# Side-chain replacements in a minibinder against RuvC

The target is the bacterial crossover junction endodeoxyribonuclease RuvC.

Target sequence: MFVLGIDPGLSRCGYGLINIEKSKERAVAAGVIRTSPDEETSVRLFEIRNEIRALISEYRPEVVAIERVLFQRNVKTAVSVSQAIGVIMVEALDANCEIAEYSPTEVKLAVAGYGGAQKAEIQTMVQLLLEIEKKLDPVDAADALAVALCYSANRSMVTR

Starting binder sequence: MTDLELLRVFRELIFATGSAEKAIAQFKEYVKRKYGAEAEVSQWSERRFFIYVAGREIFLGIQ

Computed backbone of the complex, before any changes:
Amino acid sequence: MFVLGIDPGLSRCGYGLINIEKSKERAVAAGVIRTSPDEETSVRLFEIRNEIRALISEYRPEVVAIERVLFQRNVKTAVSVSQAIGVIMVEALDANCEIAEYSPTEVKLAVAGYGGAQKAEIQTMVQLLLEIEKKLDPVDAADALAVALCYSANRSMVTR
Amino acid sequence: MTDLELLRVFRELIFATGSAEKAIAQFKEYVKRKYGAEAEVSQWSERRFFIYVAGREIFLGIQ
Repeated sequence: MFVLGIDPGLSRCGYGLINIEKSKERAVAAGVIRTSPDEETSVRLFEIRNEIRALISEYRPEVVAIERVLFQRNVKTAVSVSQAIGVIMVEALDANCEIAEYSPTEVKLAVAGYGGAQKAEIQTMVQLLLEIEKKLDPVDAADALAVALCYSANRSMVTR
Repeated sequence: MTDLELLRVFRELIFATGSAEKAIAQFKEYVKRKYGAEAEVSQWSERRFFIYVAGREIFLGIQ
């Protein structure tokens, strides 16, 4: 099954696609959607929508896993991240994807084994779990893969 | 230009040519011809590539 992980943002929106077969995760694609700060917010959100729609249409993920916004010190960042999340959730629902949301702490716990893990540790664990030899320069792609891995880890746990 | 277009084109070139070297050369020509942009592709294993186009860095793992 394909899972699309999202590290949302207006200027930089990370995406990471994994394939889960027999509890084995493999990285399929990862990257960062970038929008220009010189464009209107509506145009930038439209660009994100288009790229997410294209990814969903091509890979047909069963799940879109999104990192939840819990607390932001910068109000402008909180607003723009929330706007990007809303756009992505609508596209996922339109394509009949399951939507899974995880806090930053939940992602860290699932990937590194504890909720206080630092970004560098998350990136290292993503590389190890997915057998990626090269460090992903835009950390946003690694963070998006981590969100997808969080879904995989929670799917395999006995809950509910 | 979208990440999906780049991913799809490169994946199709790999399948069509059966050669990473040929696929990389043809992909660079595609991007140059369509967008006037330079592309770079690094192969890190038999099935894993990093694609660099117009400030985008894209990972591709072929199934």

All structures and effects on binding described here come from computational prediction, and none has been measured in a laboratory.

Round 1. The binder receives tyrosine in place of Arg11, in its first helix, and glutamine in place of Gly55, in a loop. The predicted effect is neutral relative to the parent, meaning the best design so far, which here is the starting sequence. Neither design can be placed reliably on RuvC, so there are no contacts to compare, and the parent stays.

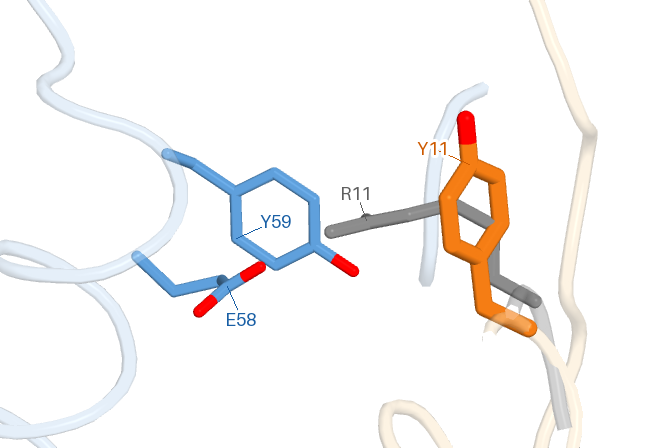
Tyrosine in place of Arg11, with the old side chain in gray, the new one in orange and target Glu58 and Tyr59 in blue. Each close-up shows one of several predicted models, with close polar atoms joined by dashes; the text counts only contacts that most of the models share.

Round 2. Lysine in place of Arg56, in the binder's third strand, leaves predicted binding about the same. The replacement preserves the positive charge, and the lysine finds no lasting partner on the target. It is not carried forward.

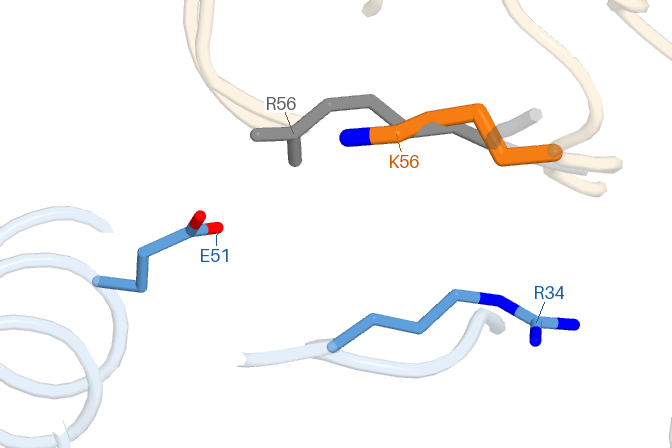
Lysine in place of Arg56, with target Arg34 and Glu51.

Round 3. The third strand takes valine in place of Ile58 and methionine in place of Gly61, with no appreciable predicted effect. One side chain shrinks and the other position gains hydrophobic bulk, but the binder's placement remains uncertain. Both replacements are dropped.

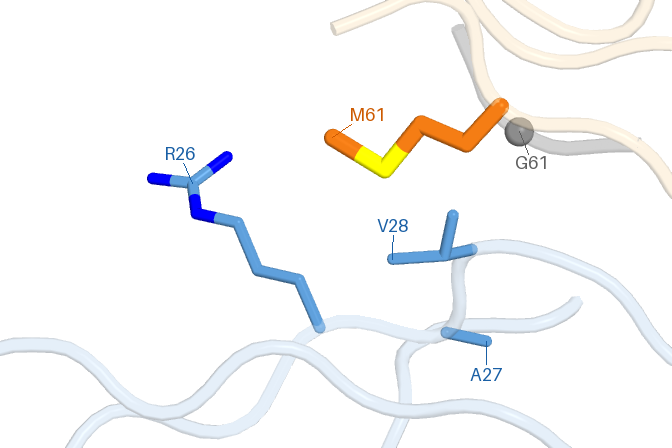
Methionine in place of Gly61, with target Arg26, Ala27 and Val28.

Round 4. With tryptophan in place of Gly55 and serine in place of Arg56, where a binder loop enters the third strand, the predicted effect is negative. Neither this variant nor the parent docks reliably, so contacts cannot explain the decline. Losing either glycine's flexibility or arginine's charge could contribute, and the parent is retained.

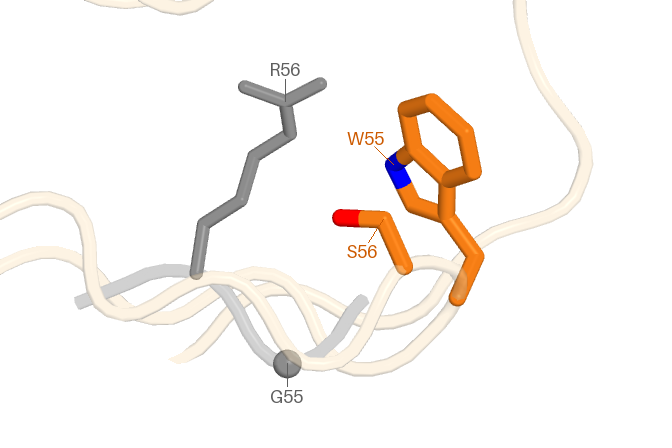
Tryptophan in place of Gly55 and serine in place of Arg56, with the old binder superimposed on the new pose.

Round 5. Serine in place of Arg48, in the second strand, has a strongly positive predicted effect. The binder now adopts a well-defined position, with its Ser48 hydrogen-bonded to Glu133 in a target loop. Although arginine would complement a glutamate in charge, a shorter, neutral side chain apparently fits this loop better. This variant becomes the parent.

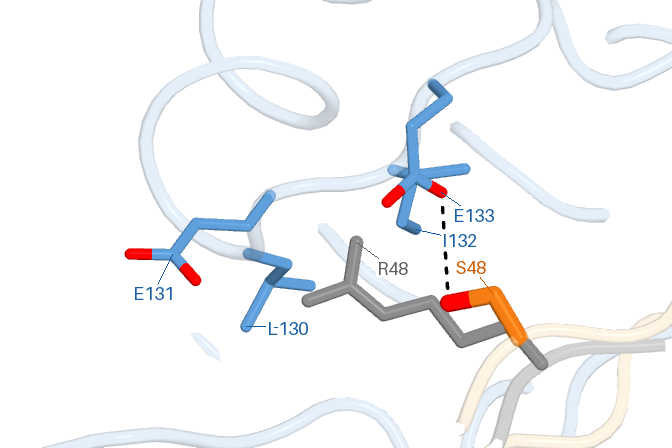
Serine in place of Arg48, with target Leu130, Glu131, Ile132 and Glu133.

Round 6. For lysine in place of Ile58, in the third strand, the predicted effect is strongly negative. The isoleucine lightly contacts target Tyr15 and Ala30, whereas the lysine only grazes Ala30. Binder Leu7 also loses its packing against target Ala29, and binder Arg56 comes up against the similarly charged target Arg34. A charge on this largely nonpolar patch probably unsettles the surrounding interface, and Ile58 is kept.

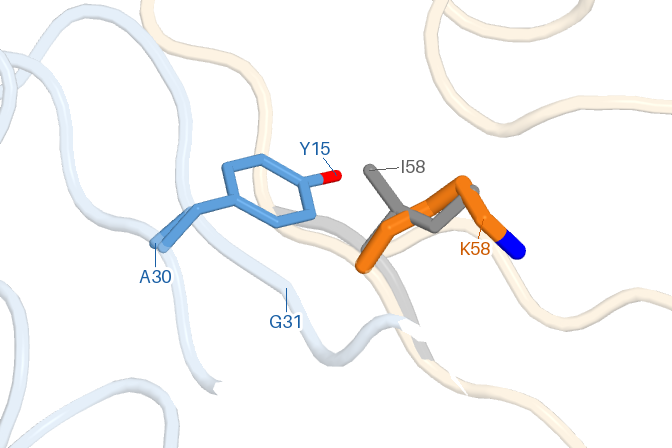
Lysine in place of Ile58, with target Tyr15, Ala30 and Gly31.

Round 7. The first helix takes arginine in place of Glu12, and the predicted effect is negative. Neither residue makes a persistent contact with RuvC, so the interface offers no direct explanation. The charge reversal may disturb the binder's own helix, which already carries Arg8 and Arg11. The parent is unchanged.

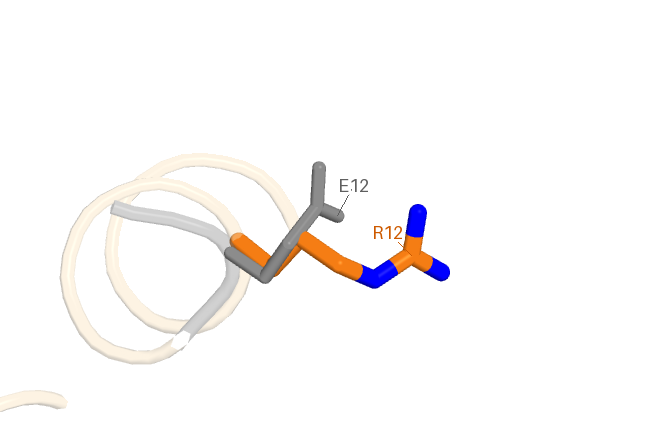
Arginine in place of Glu12 on the binder.

Round 8. Glutamine in place of Ser48 and methionine in place of Phe50, both in the second strand, together give a strongly positive predicted effect. Where serine bonded to target Glu133, glutamine hydrogen-bonds to the backbone of both Glu131 and Glu133. The phenylalanine rested against target Ile132, Lys134 and Leu136, of which methionine keeps only Leu136. Binder Trp44 meanwhile exchanges its contact with target Glu133 for the hydrophobic Ile132 and Leu136, and binder Leu4 gains packing against target Leu55. Binder Glu57 gives up a salt bridge to target Lys134 and a hydrogen bond to the backbone of target Asp137. The new backbone bonds and a better-seated tryptophan plausibly outweigh these losses, though neither replacement can be credited alone. Both enter the parent.

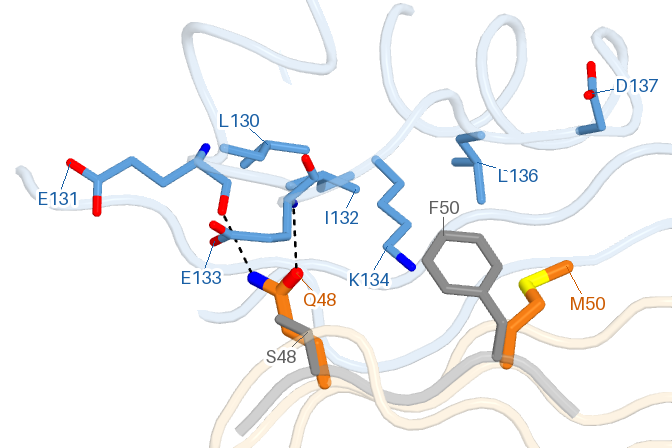
Glutamine in place of Ser48 and methionine in place of Phe50, with target residues including Glu131, Ile132, Glu133, Lys134 and Leu136.

Round 9. Asparagine in place of Met1, at the binder's amino terminus, is combined with glutamate in place of Gly55. The predicted effect is strongly negative. In the parent, Met1 only brushes target Glu51 and Gly55 only brushes target Arg34, yet the variant has no dependable binding position. The loop may need glycine's flexibility, or glutamate may be repelled by target Asp137, but a contribution from the terminal replacement cannot be excluded. Neither is kept.

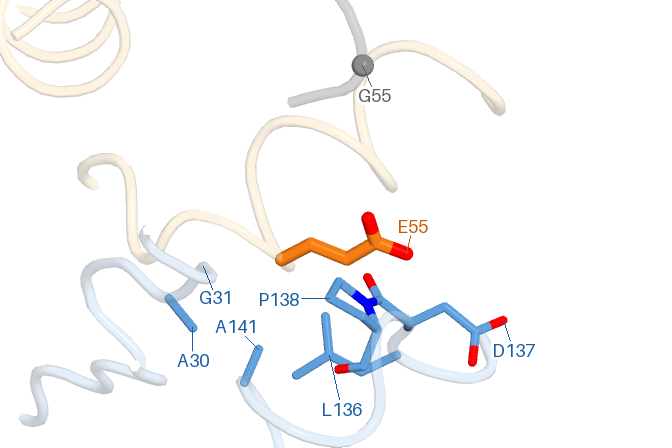
Glutamate in place of Gly55, superimposed on the parent's pose, with target residues including Leu136, Asp137 and Pro138.

Round 10. Glutamate in place of Trp44, in the first strand, has a negative predicted effect. The tryptophan lies across target Ile132, Lys134, Lys135 and Leu136, while glutamate reaches only Lys134. Binder Gln48 loses its bond to the backbone of target Glu133, binder Met50 leaves target Leu136, and binder Glu57 approaches the like charge of target Asp137. Despite its lysines, this target loop seems to prefer a broad nonpolar surface to an opposite charge, and Trp44 stays.

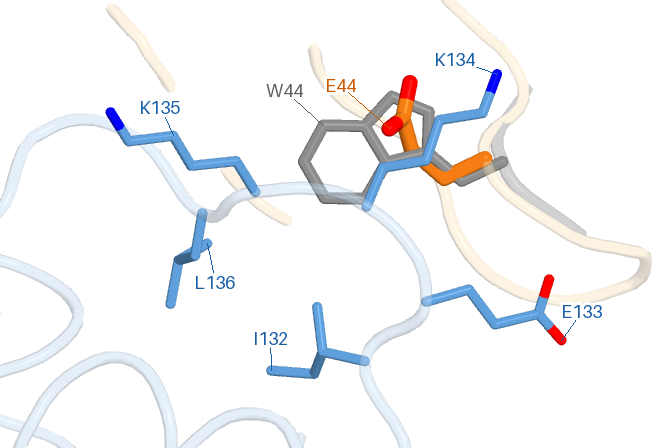
Glutamate in place of Trp44, with the target loop from Ile132 to Leu136.

Round 11. Predicted binding hardly changes with alanine in place of Gln63, the binder's last residue. The glutamine has only glancing contacts with target Asn19 and Arg26, and alanine makes no steady contact. This terminal side chain appears to contribute little, and the parent stands.

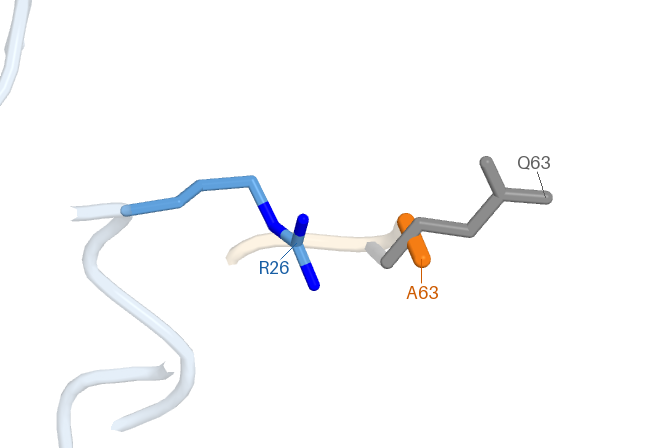
Alanine in place of Gln63, with target Arg26.

Round 12. With aspartate in place of Trp44, the predicted effect is negative. Packing against the target loop again shrinks to Lys134 alone, and binder Glu57 moves against the similarly charged target Asp137. Farther away, binder Asp3 loses its backbone hydrogen bond to target Glu51, along with the close approach of their negative charges, and binder Leu4 leaves target Leu55. The similar results for both acids suggest that the large aromatic ring helps seat the binder. The tryptophan is retained.

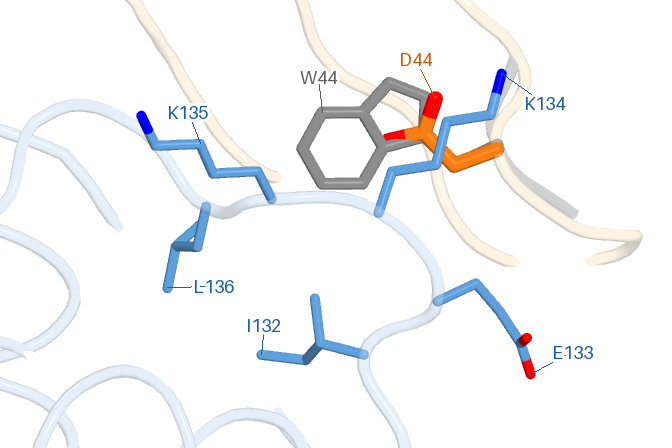
Aspartate in place of Trp44, with target Ile132, Glu133, Lys134, Lys135 and Leu136.

Round 13. Serine in place of Thr2, just before the first helix, is neutral in its predicted effect. Removing the methyl group reduces packing against target Glu51 to a light touch. Binder Asp3 loses both its backbone hydrogen bond and its like-charge proximity to that glutamate, and binder Leu4 loses contact with target Leu55. These changes may be minor or may offset one another, and the parent keeps Thr2.

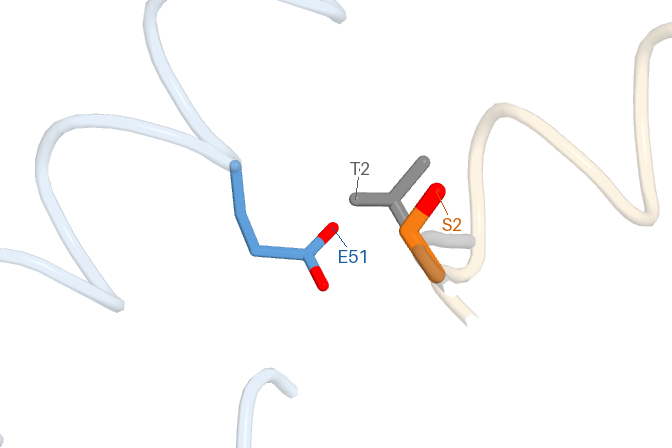
Serine in place of Thr2, with target Glu51.

Round 14. The first helix receives asparagine in place of Arg8, and the predicted effect is negligible. The arginine's salt bridge with target Glu58 gives way to a hydrogen bond and packing with the same residue. A neutral polar partner thus seems to serve about as well as a charged one. Arg8 remains in the parent.

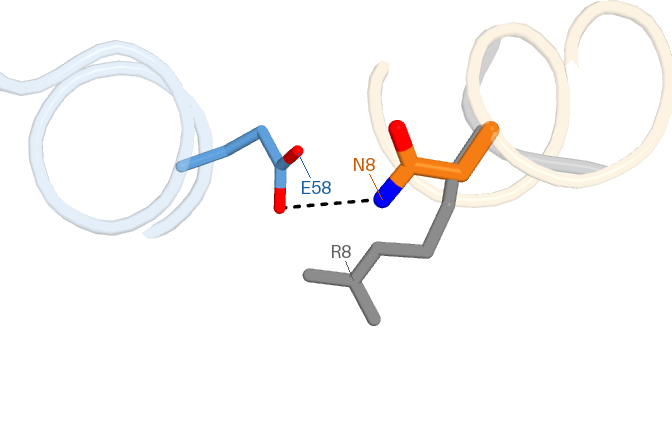
Asparagine in place of Arg8, with target Glu58.

Round 15. For alanine in place of Leu4, in the first helix, the predicted effect is positive. Leucine contacts Ala54, Leu55 and Glu58 on a target helix, and alanine keeps the first two. Binder Thr2 now packs against target Ala54 and binder Arg8 against target Glu58, although binder Met50 loses its contact with target Leu136. The smaller side chain probably lets the two helices fit more closely. This variant becomes the parent.

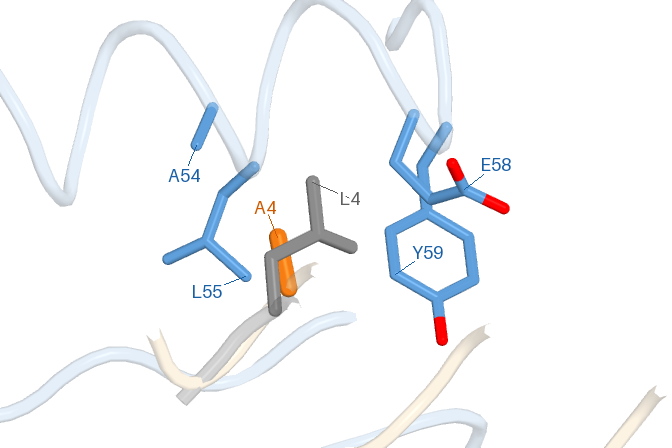
Alanine in place of Leu4, with target Ala54, Leu55, Glu58 and Tyr59.

Round 16. Glutamine in place of Leu60, in the third strand, makes little difference to predicted binding. Both side chains only skim target Val28 and Tyr59, which may be why a polar residue can stand in for a hydrophobic one. The replacement is not adopted.

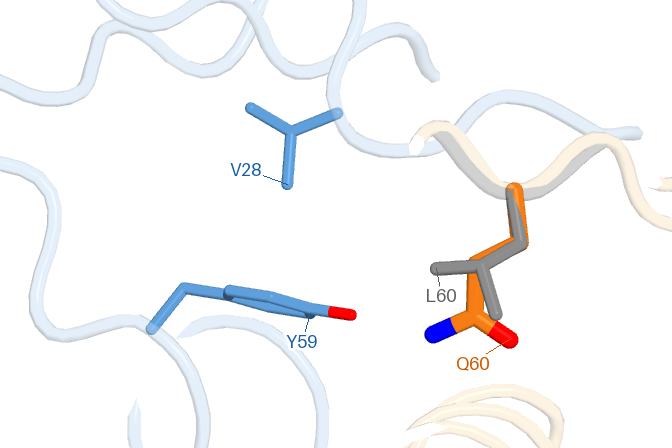
Glutamine in place of Leu60, with target Val28 and Tyr59.

Round 17. With serine in place of Asp3, at the start of the first helix, the predicted effect is neutral. Serine preserves the hydrogen bond and packing with target Tyr15, as well as the bond from the binder backbone to target Glu51. It also removes a negative charge near that glutamate without evident benefit, suggesting that the repulsion costs little. The parent keeps Asp3.

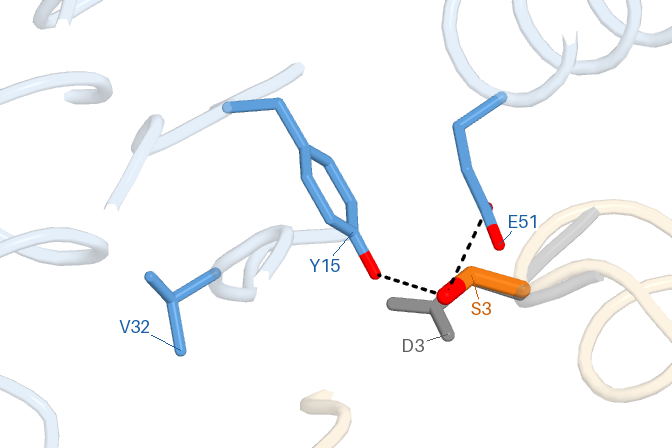
Serine in place of Asp3, with target Tyr15, Val32 and Glu51.

Round 18. Tyrosine in place of Arg56 has a strongly negative predicted effect. In this parent the arginine forms a salt bridge with target Glu51, which an uncharged ring cannot reproduce, and the variant no longer docks reliably. A need for positive charge would also fit the neutral result with lysine and the decline with the serine-containing pair, although both arose in a poorly placed parent. Arg56 is kept.

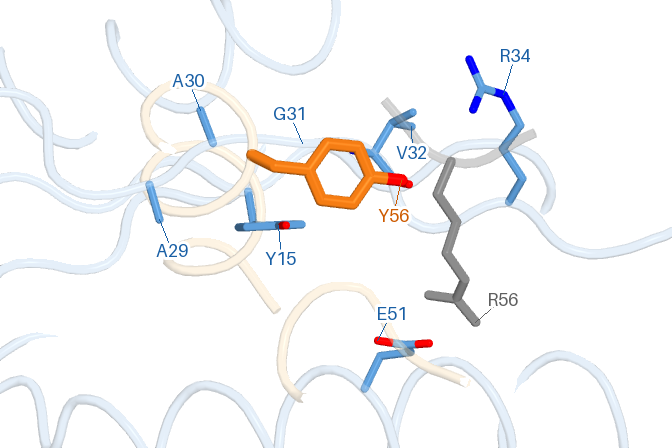
Tyrosine in place of Arg56, superimposed on the parent's pose, with target residues including Tyr15, Val32, Arg34 and Glu51.

Round 19. The third strand takes lysine in place of Glu57 and proline in place of Leu60, and the predicted effect is strongly negative. The parent's Glu57 forms a salt bridge with target Arg34 and rests against target Pro138, while its Leu60 lightly touches target Val28 and Tyr59. The variant has no well-defined position on RuvC. Lysine could turn attraction into repulsion, and proline, which lacks a backbone amide hydrogen, could disrupt strand pairing. The two effects cannot be separated, and neither replacement is kept.

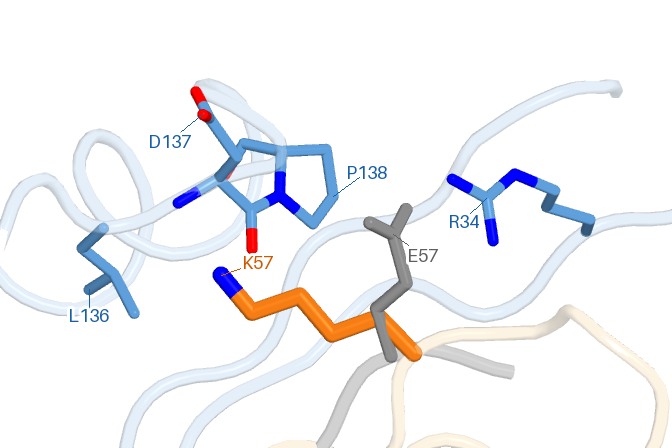
Lysine in place of Glu57, superimposed on the parent's pose, with target Arg34, Leu136, Asp137 and Pro138.

The best design overall is the parent from round 15, with alanine in place of Leu4, glutamine in place of Arg48 and methionine in place of Phe50. Its interface is modelled with confidence, and its predicted binding is far better than that of the starting design.

Final binder sequence: MTDAELLRVFRELIFATGSAEKAIAQFKEYVKRKYGAEAEVSQWSERQFMIYVAGREIFLGIQ

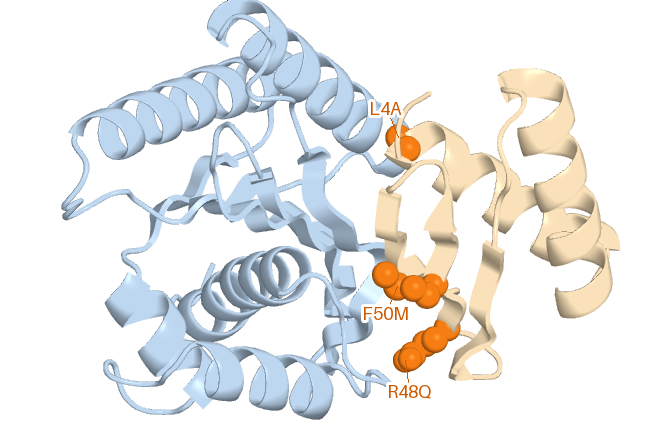
The final complex, with RuvC in pale blue, the binder in pale orange and the side chains that differ from the start as orange spheres.

The predictions favor a binder that pairs a strand with the target's sheet while holding a neighboring loop and helix. In the third strand, binder Phe59 and Gly61 form backbone hydrogen bonds with target Ala30 and Val28, respectively. Phe59, which is never varied, also lays its ring against target Ala27, Ala29, Ala30, Ile132 and Leu136. Beside it, the favored binder pattern is a positive residue at position 56 for target Glu51, probably an acid at 57 for target Arg34, and a nonpolar residue at 58.

At the target loop from Glu131 to Leu136, the models favor a large aromatic side chain at binder position 44 and a neutral hydrogen-bonding one at 48, the best combination tried being Gln48 with Met50. Along the binder's first helix, they favor a small residue at position 4 and accept charged or neutral polar residues at 3 and 8, facing target Tyr15 and Glu58. Binder Leu7 adds packing against target Ala29, and binder Arg11 engages target Glu58 and Tyr59.

The predictions argue against an acid at binder position 44, arginine at 12 or 48, tyrosine at 56 and lysine at 58. They also caution against tryptophan or glutamate at 55, lysine at 57 and proline at 60, although each of these is seen only alongside a second replacement.